Mutating a nanobody against the PH domain of zebrafish pleckstrin homology domain-containing family J member 1

Target sequence: PTQRAAELGMRGPKKGDVVKKRFVKLIVNFLFYFRTDEDEPIGALLLEQCRVEREDLQVFSIVFLDEAERKYLFECDSQEQCAEWIDAIIKASY

Starting nanobody, numbered sequentially along the chain: QVQLQESGGGLVQAGGSLRLSCAASGSDSSLAWMGWYRQAPGKQREFVAISFYDRLYYAGSVKGRFTISRDNAKNTVYLQMNSLEPEDTAVYYCNVLDRRDFYWGQGTQVTVSA

Predicted starting complex, target first:
Amino acid sequence: PTQRAAELGMRGPKKGDVVKKRFVKLIVNFLFYFRTDEDEPIGALLLEQCRVEREDLQVFSIVFLDEAERKYLFECDSQEQCAEWIDAIIKASY
Amino acid sequence: QVQLQESGGGLVQAGGSLRLSCAASGSDSSLAWMGWYRQAPGKQREFVAISFYDRLYYAGSVKGRFTISRDNAKNTVYLQMNSLEPEDTAVYYCNVLDRRDFYWGQGTQVTVSA
């Protein structure tokens, strides 16, 4: 079952949020994130009505198309990993 | 190791209702994530409804017609499917998260005839 999983840097959309290392799993059309040392998930993002943006060579974001345009930022370990995550999320958001 | 048993599928005429159940065994705690996906012939598996902590998620195509609920004491999740349409025909899969591992059921067939 897991379509893709990795430890990524992740920043939530709230003012003052900072990048933290998270274990991130993509399952069909949900992106789950966990604290790296815990089994219980922190949250999940439903990949609907969103777009993926490349922010830097190893950084992408997911922007949800609501009034606030909530933006989650992700930092990868390589350009290749970043490209693979972008492609996977675009396909999952269909 | 978690084991899942779906039930409640079958053949129903358009406009009808079915209630699916999925019992999870082999976990010693309540499961944070329980829900339903479906896969029609020739299509990719798609999200139907999910219960995650205090949040409920529904696919747009089923919102207002389907209701997810759960019984934490039995580690069982339900899908009440009303106003069924032929386009709802698919194998419905239960999906749960125990710890960091996702588990899938074997599926139950739902067929909606015109």

All structures and all effects of sequence changes described here are computed, not measured.

The first mutant is D101L, with the starting nanobody as the reference. Asp101, in the binder's CDR3, only grazes the target's Lys25. Provided D101L is present, the binder's hold on the target is predicted to loosen. The mutant has no reliable placement on the target. Leucine removes a negative charge beside a lysine, so even this light contact may be electrostatically useful. The reference keeps Asp101.

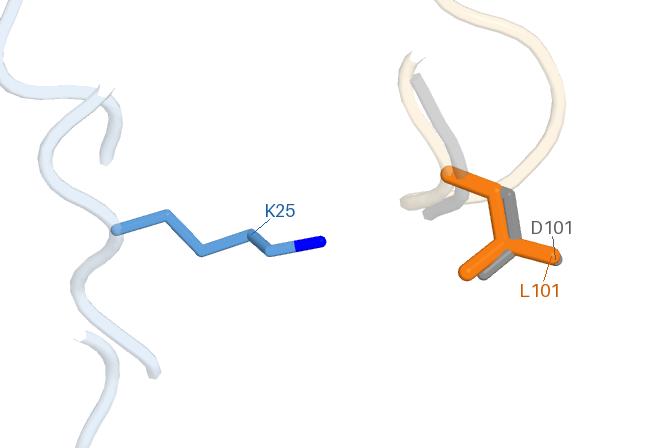
D101L beside the target's Lys25, with the old side chain in gray, the new one in orange and target residues in blue. Throughout, dashed lines are the polar contacts of just the one model drawn; the text goes by what most predictions agree on, which may be fewer bonds.

R55S changes an arginine in CDR2 that makes no lasting contact with the target. According to the structural model, R55S leaves binding essentially unaffected. Serine makes no lasting contact either, which suggests that neither the length nor the positive charge of arginine is needed here. With nothing gained, Arg55 stays.

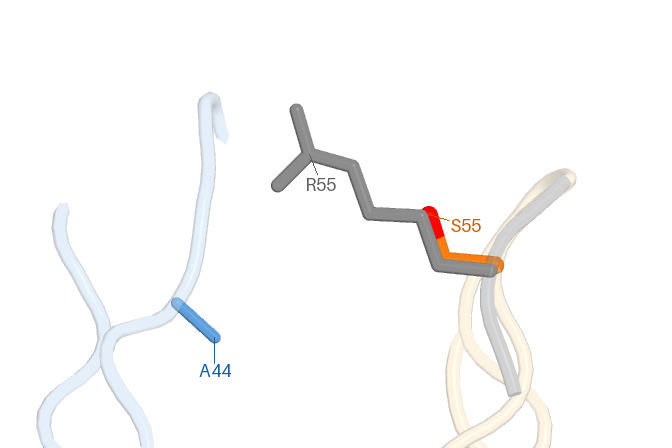
R55S, shown with the target's Ala44.

R100Y replaces a CDR3 arginine that lies against the target's Phe23, Phe34 and Asp39 and forms a salt bridge with that aspartate. Arg100 also hydrogen bonds to the backbone of the target's Arg35, Thr36 and Glu38, and through its own backbone to the target's Lys25. Binding under R100Y is predicted to be impaired. No dependable complex emerges. Tyrosine could cover the aromatic rings, but it lacks the charge and the spread of hydrogen bond donors that probably tie arginine to this acidic loop. Arg100 is retained.

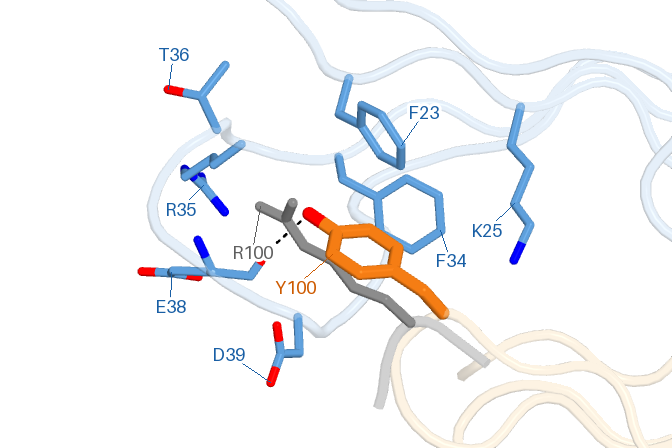
R100Y with the target's Phe23, Lys25, Phe34, Arg35, Thr36, Glu38 and Asp39.

F52D changes a CDR2 phenylalanine that rests on the target's Pro41, Gly43 and Ala44. The computed result for F52D is weaker binding to the target, and the mutant's position is uncertain. These small, uncharged target residues offer a surface suited to a flat ring. Aspartate would cover less of it and would be costly to strip of water, which may explain the loss. Phe52 remains.

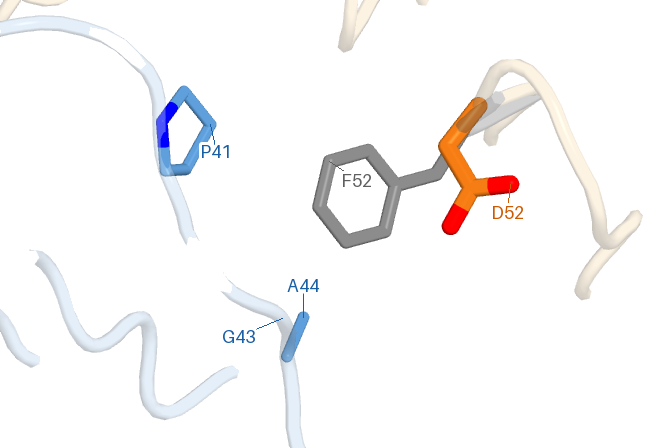
F52D with the target's Pro41, Gly43 and Ala44.

R55D reverses the charge of the binder's Arg55, which has no regular partner on the target. With R55D present, the binder's hold is expected to loosen. The mutant cannot be placed with confidence, and no lost contact accounts for that. Since serine is tolerated, the added negative charge is the likelier cause, perhaps through repulsion from the target's acidic stretch, Asp37 to Glu40. The reference is unchanged.

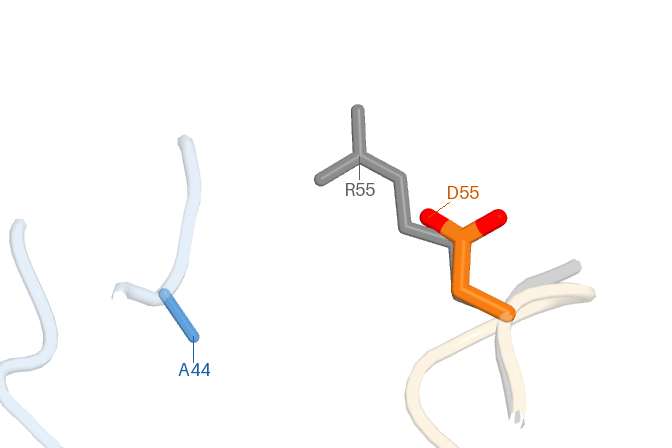
R55D, shown with the target's Ala44.

F102M alters a CDR3 phenylalanine in contact with the target's Lys25, Ile27 and Phe32. According to the structural model, F102M increases binding. Methionine stays on Ile27 and Phe32 but leaves Lys25. Elsewhere, the binder's Leu97 reaches the target's Phe32, while its Tyr53 and Trp104 stop packing against the target's Pro41 and Pro1, respectively. A flexible hydrophobic chain may fit this patch more easily than a rigid ring and let its neighbors settle. The F102M mutant becomes the reference.

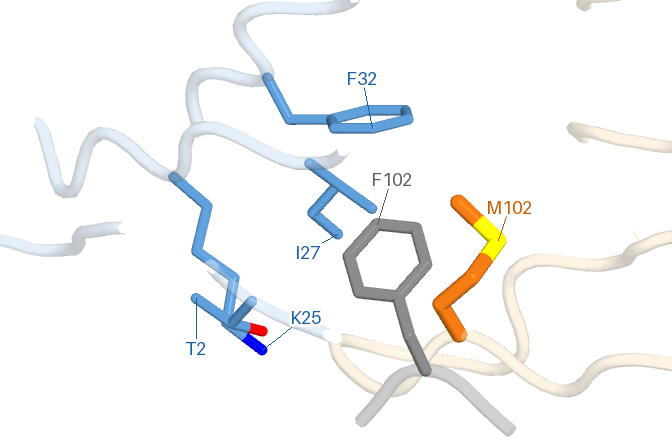
F102M with the target's Thr2, Lys25, Ile27 and Phe32.

L97I changes a CDR3 leucine that now touches the target's Phe32 and Pro41. Predicted binding under L97I is severely impaired, and the mutant finds no convincing binding position. Isoleucine matches leucine in size and is similarly hydrophobic, but it branches next to the backbone. The site therefore seems sensitive to shape, either in the fit against the target or in the conformation of CDR3. Leu97 stays.

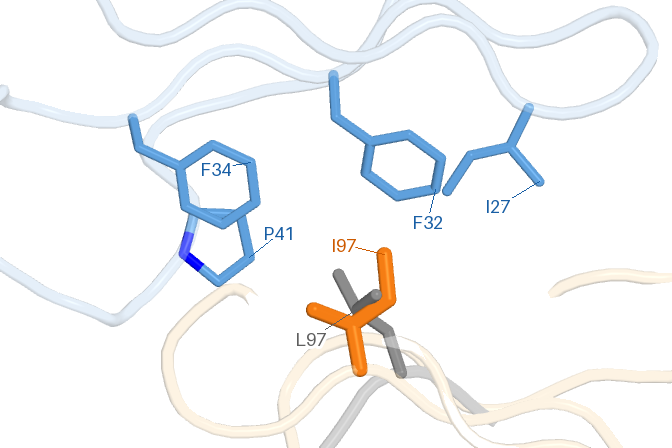
L97I with the target's Ile27, Phe32, Phe34 and Pro41.

F52M replaces the CDR2 ring lying over the target's Pro41, Gly43 and Ala44. For F52M, the computed outcome is weaker binding. Methionine reaches the same target residues, so the contacts alone do not explain the difference. A flat, rigid ring may cover this surface more closely than a flexible chain does. Phe52 is kept.

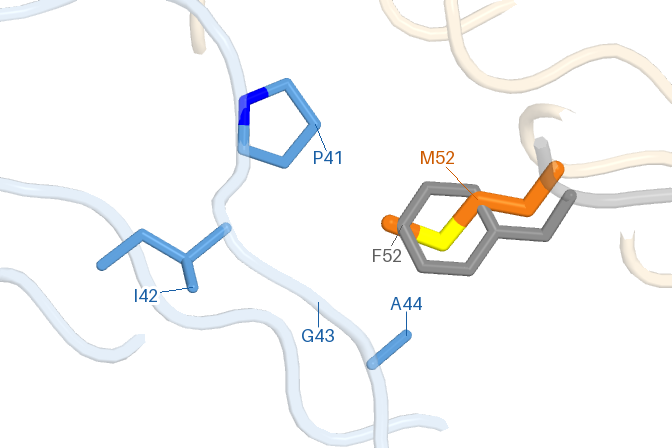
F52M with the target's Pro41, Ile42, Gly43 and Ala44.

F52Y adds a hydroxyl to the same binder ring, which sits against the target's Pro41, Gly43 and Ala44. Provided F52Y is present, the hold on the target is predicted to slacken. Tyrosine only brushes Pro41, and the binder's neighboring Tyr53 loses its hydrogen bond to that proline's backbone. Making room for the hydroxyl may shift CDR2 out of position. The reference still carries Phe52.

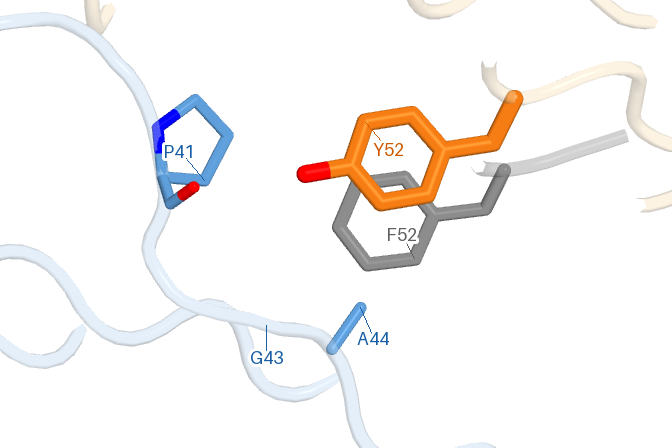
F52Y with the target's Pro41, Gly43 and Ala44.

Y53I changes the CDR2 tyrosine that hydrogen bonds to the backbone of the target's Pro41. The structural model indicates that Y53I decreases binding. Isoleucine makes no persistent contact with the target. It is shorter and has no side chain donor, so it probably gives up a polar attachment without supplying any packing in return. Tyr53 remains.

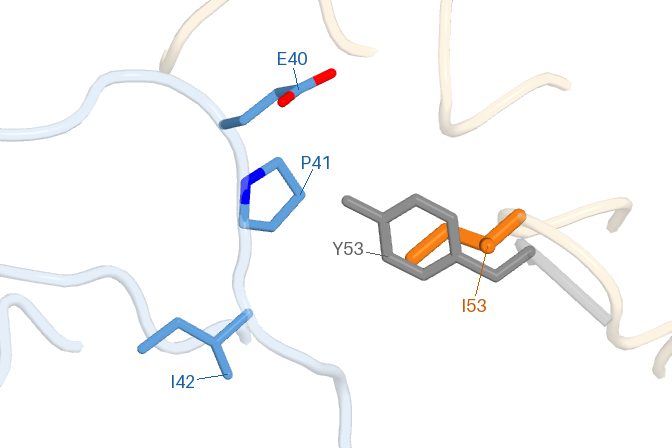
Y53I with the target's Glu40, Pro41 and Ile42.

R100N returns to the CDR3 arginine, which still lies against the target's Phe23 and Phe34, pairs with Asp39, and hydrogen bonds with Lys25 and the backbone of Arg35, Thr36 and Glu38. Binding under R100N is expected to be greatly impaired. The mutant yields no trustworthy complex. Asparagine can donate hydrogen bonds, but it is short and neutral. Taken with the tyrosine result, this suggests that the site needs reach, positive charge and donors together. Arg100 stays.

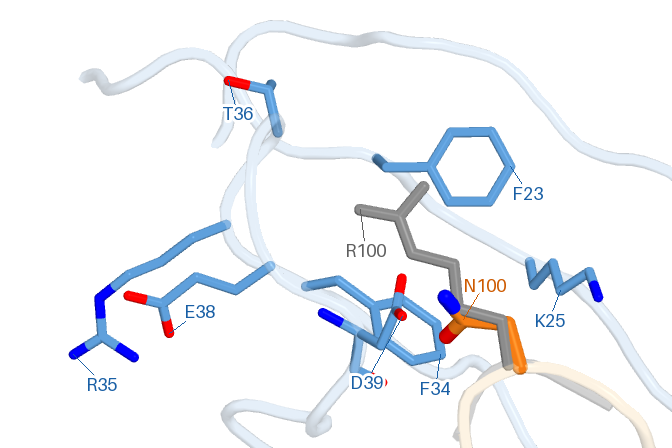
R100N overlaid on the reference pose, with the target's Phe23, Lys25, Phe34, Arg35, Thr36, Glu38 and Asp39.

I50T changes a CDR2 isoleucine that contacts the target's Phe30. The computed effect of I50T is tighter binding. Threonine touches the same ring and the other contacts hold, so they offer no clear explanation. Threonine keeps the branched shape in a smaller, more polar form, and it may ease crowding around Phe30. The reference now carries F102M+I50T.

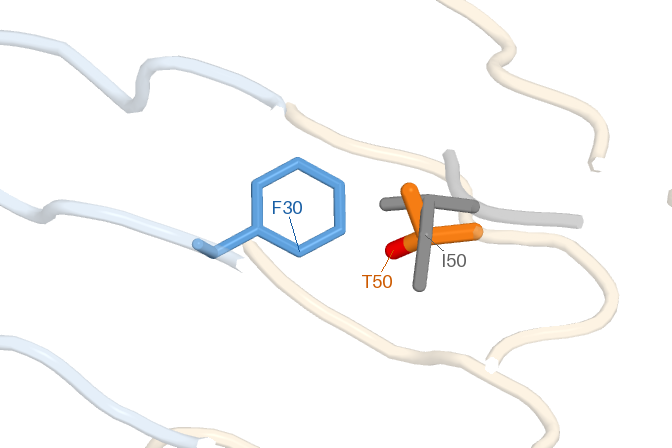
I50T beside the target's Phe30.

W33V replaces a bulky CDR1 tryptophan that lies against the target's Phe30 and Phe32. With W33V present, the binder's hold is predicted to tighten. Valine keeps the contact with Phe32 and gives up Phe30. The binder's Ala32 now meets the target's Pro41, while its Leu97 and Met102 lose touch with the target's Phe32. Removing the large ring may let CDR1 sit closer, with a better fit outweighing the lost contacts. The reference becomes F102M+I50T+W33V.

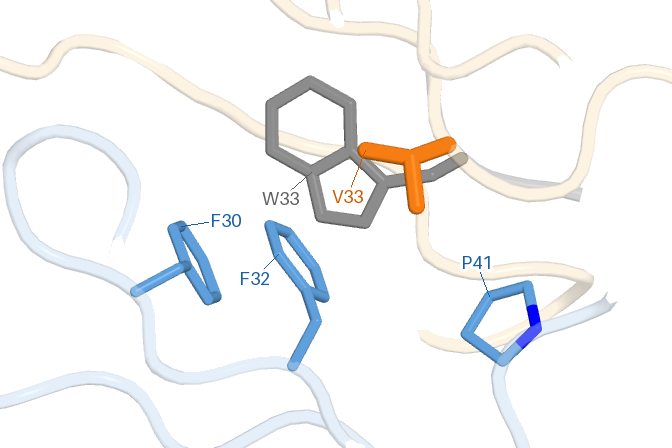
W33V with the target's Phe30, Phe32 and Pro41.

L97F puts a ring in place of the binder's Leu97, which in this reference rests on the target's Pro41. According to the structural model, L97F sharply decreases binding. Phenylalanine contacts the target's Ile27, Phe32 and Phe34 instead, and the binder's Arg100 adds packing against the target's Asp39. However, the binder's Tyr37 loses a hydrogen bond to the target's Asn29, and its Asp101 loses a salt bridge to the target's Lys25, both present in the reference. The ring may gain its hydrophobic contacts by pushing the rest of the interface out of register. Leu97 is retained.

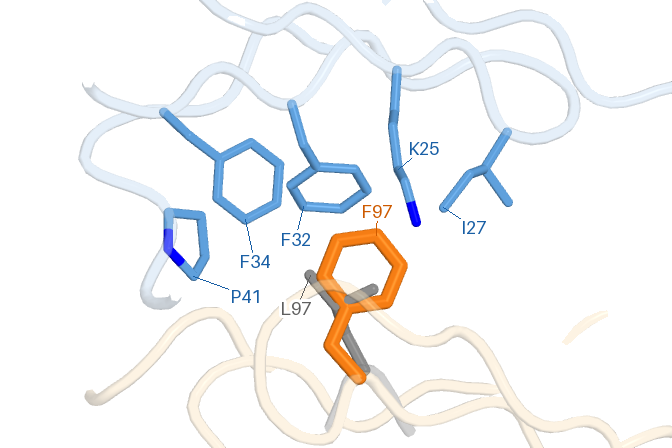
L97F with the target's Lys25, Ile27, Phe32, Phe34 and Pro41.

V33I adds a carbon to the CDR1 valine that touches the target's Phe32. Modelled binding under V33I is strongly impaired. Isoleucine reaches both Phe32 and Pro41 on the target, and the binder's Met102 regains Phe32, but its Tyr53 loses the hydrogen bond to the Pro41 backbone. Valine is thus favored over both larger residues tried here, possibly because extra bulk disturbs the seating of the nearby loops. Val33 stays.

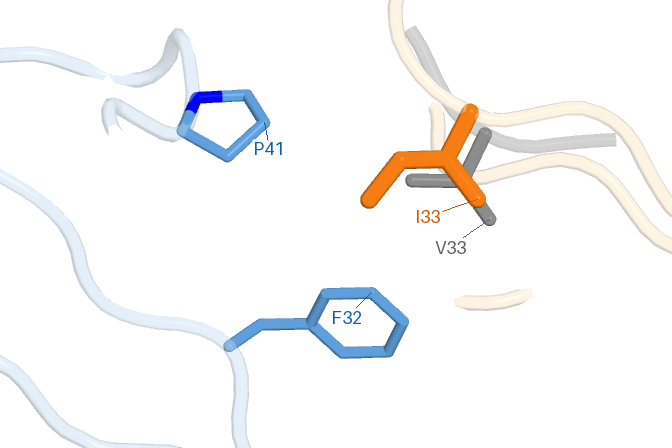
V33I with the target's Phe32 and Pro41.

F52Y now enters a reference carrying Thr50 and Val33, in which the binder's Phe52 touches the target's Phe32 as well as Pro41, Gly43 and Ala44. The computed result is again weaker binding. This time tyrosine stays on Pro41, Gly43 and Ala44 and hydrogen bonds to the Gly43 backbone, though it leaves Phe32. As before, the binder's Tyr53 loses its bond to the Pro41 backbone. That recurring loss suggests that the hydroxyl displaces CDR2, at a cost the new bond does not repay. Phe52 is kept.

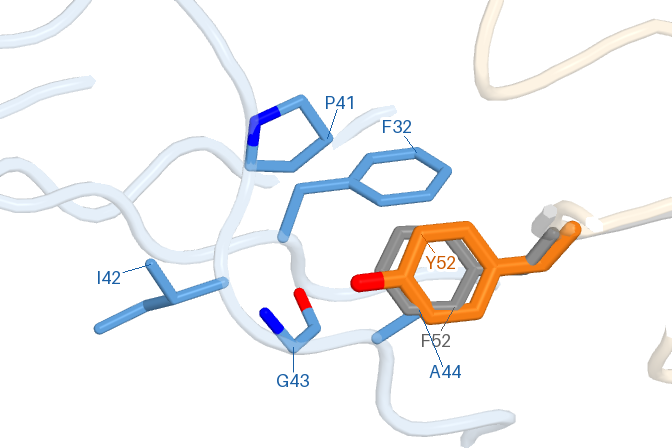
F52Y with the target's Phe32, Pro41, Ile42, Gly43 and Ala44.

L97Y replaces the CDR3 leucine on the target's Pro41 with a ring bearing a hydroxyl. Provided L97Y is present, the binder's hold is predicted to loosen greatly. No reliable pose is obtained. Tyrosine probably shares the excess bulk of phenylalanine, and it also brings a polar group into largely hydrophobic surroundings. The reference keeps Leu97.

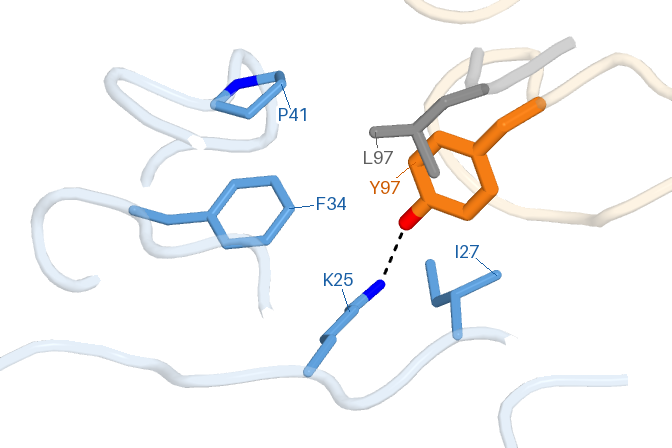
L97Y with the target's Lys25, Ile27, Phe34 and Pro41.

L97S swaps the same binder leucine, in contact with the target's Pro41, for a small polar residue. According to the structural model, L97S markedly decreases binding. This mutant also lacks a well-defined position on the target. Serine would probably leave a gap where leucine fills the space. Smaller, larger and differently branched side chains all fare much worse, which points to a need for leucine's particular shape. Leu97 remains.

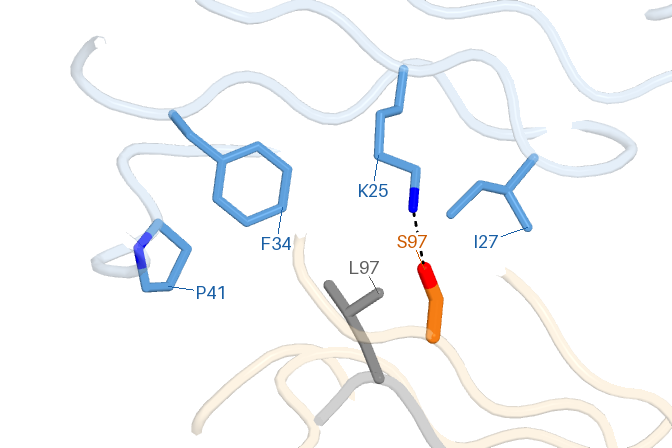
L97S with the target's Lys25, Ile27, Phe34 and Pro41.

The best design overall is W33V+I50T+F102M. It has a confidently modelled interface and is predicted to bind far better than the starting nanobody.

Final sequence: QVQLQESGGGLVQAGGSLRLSCAASGSDSSLAVMGWYRQAPGKQREFVATSFYDRLYYAGSVKGRFTISRDNAKNTVYLQMNSLEPEDTAVYYCNVLDRRDMYWGQGTQVTVSA

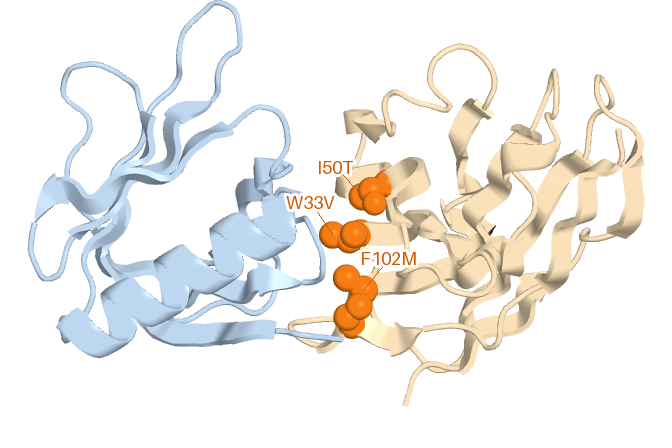
The final complex, with the target in pale blue, the binder in pale orange and the side chains that differ from the start as orange spheres.

The predictions favor a binder that fits closely over the target's hydrophobic strand surface and fastens to its edges with polar contacts. The main polar anchor appears to be the binder's Arg100, whose long, positive side chain lies along the target's Phe23 and Phe34, bonds to the loop backbone and pairs with Asp39. Beside it, an acidic residue at binder position 101 suits the target's Lys25. In CDR2, the predictions favor a plain phenylalanine at 52 over the target's Phe32, Pro41, Gly43 and Ala44, and a tyrosine at 53 to hydrogen bond to the Pro41 backbone.

Around the target's Ile27, Phe30 and Phe32, modest side chains are favored: valine at binder position 33, threonine at 50 and methionine at 102. Position 97, against the target's Pro41, prefers leucine to every alternative tried. The binder's Tyr37, Phe47, Tyr57 and Trp104 cover the target's Val28, Asn29, Phe30 and Leu46, and its Arg99 touches the target's Asp39, but these positions are untested.

The predictions argue against negative charge at binder positions 52 and 55, a hydroxyl on the ring at 52, a neutral residue at 100, and added bulk at 33 or 97. New contacts do not appear to help when they displace the hydrogen bonds and salt bridges already in place.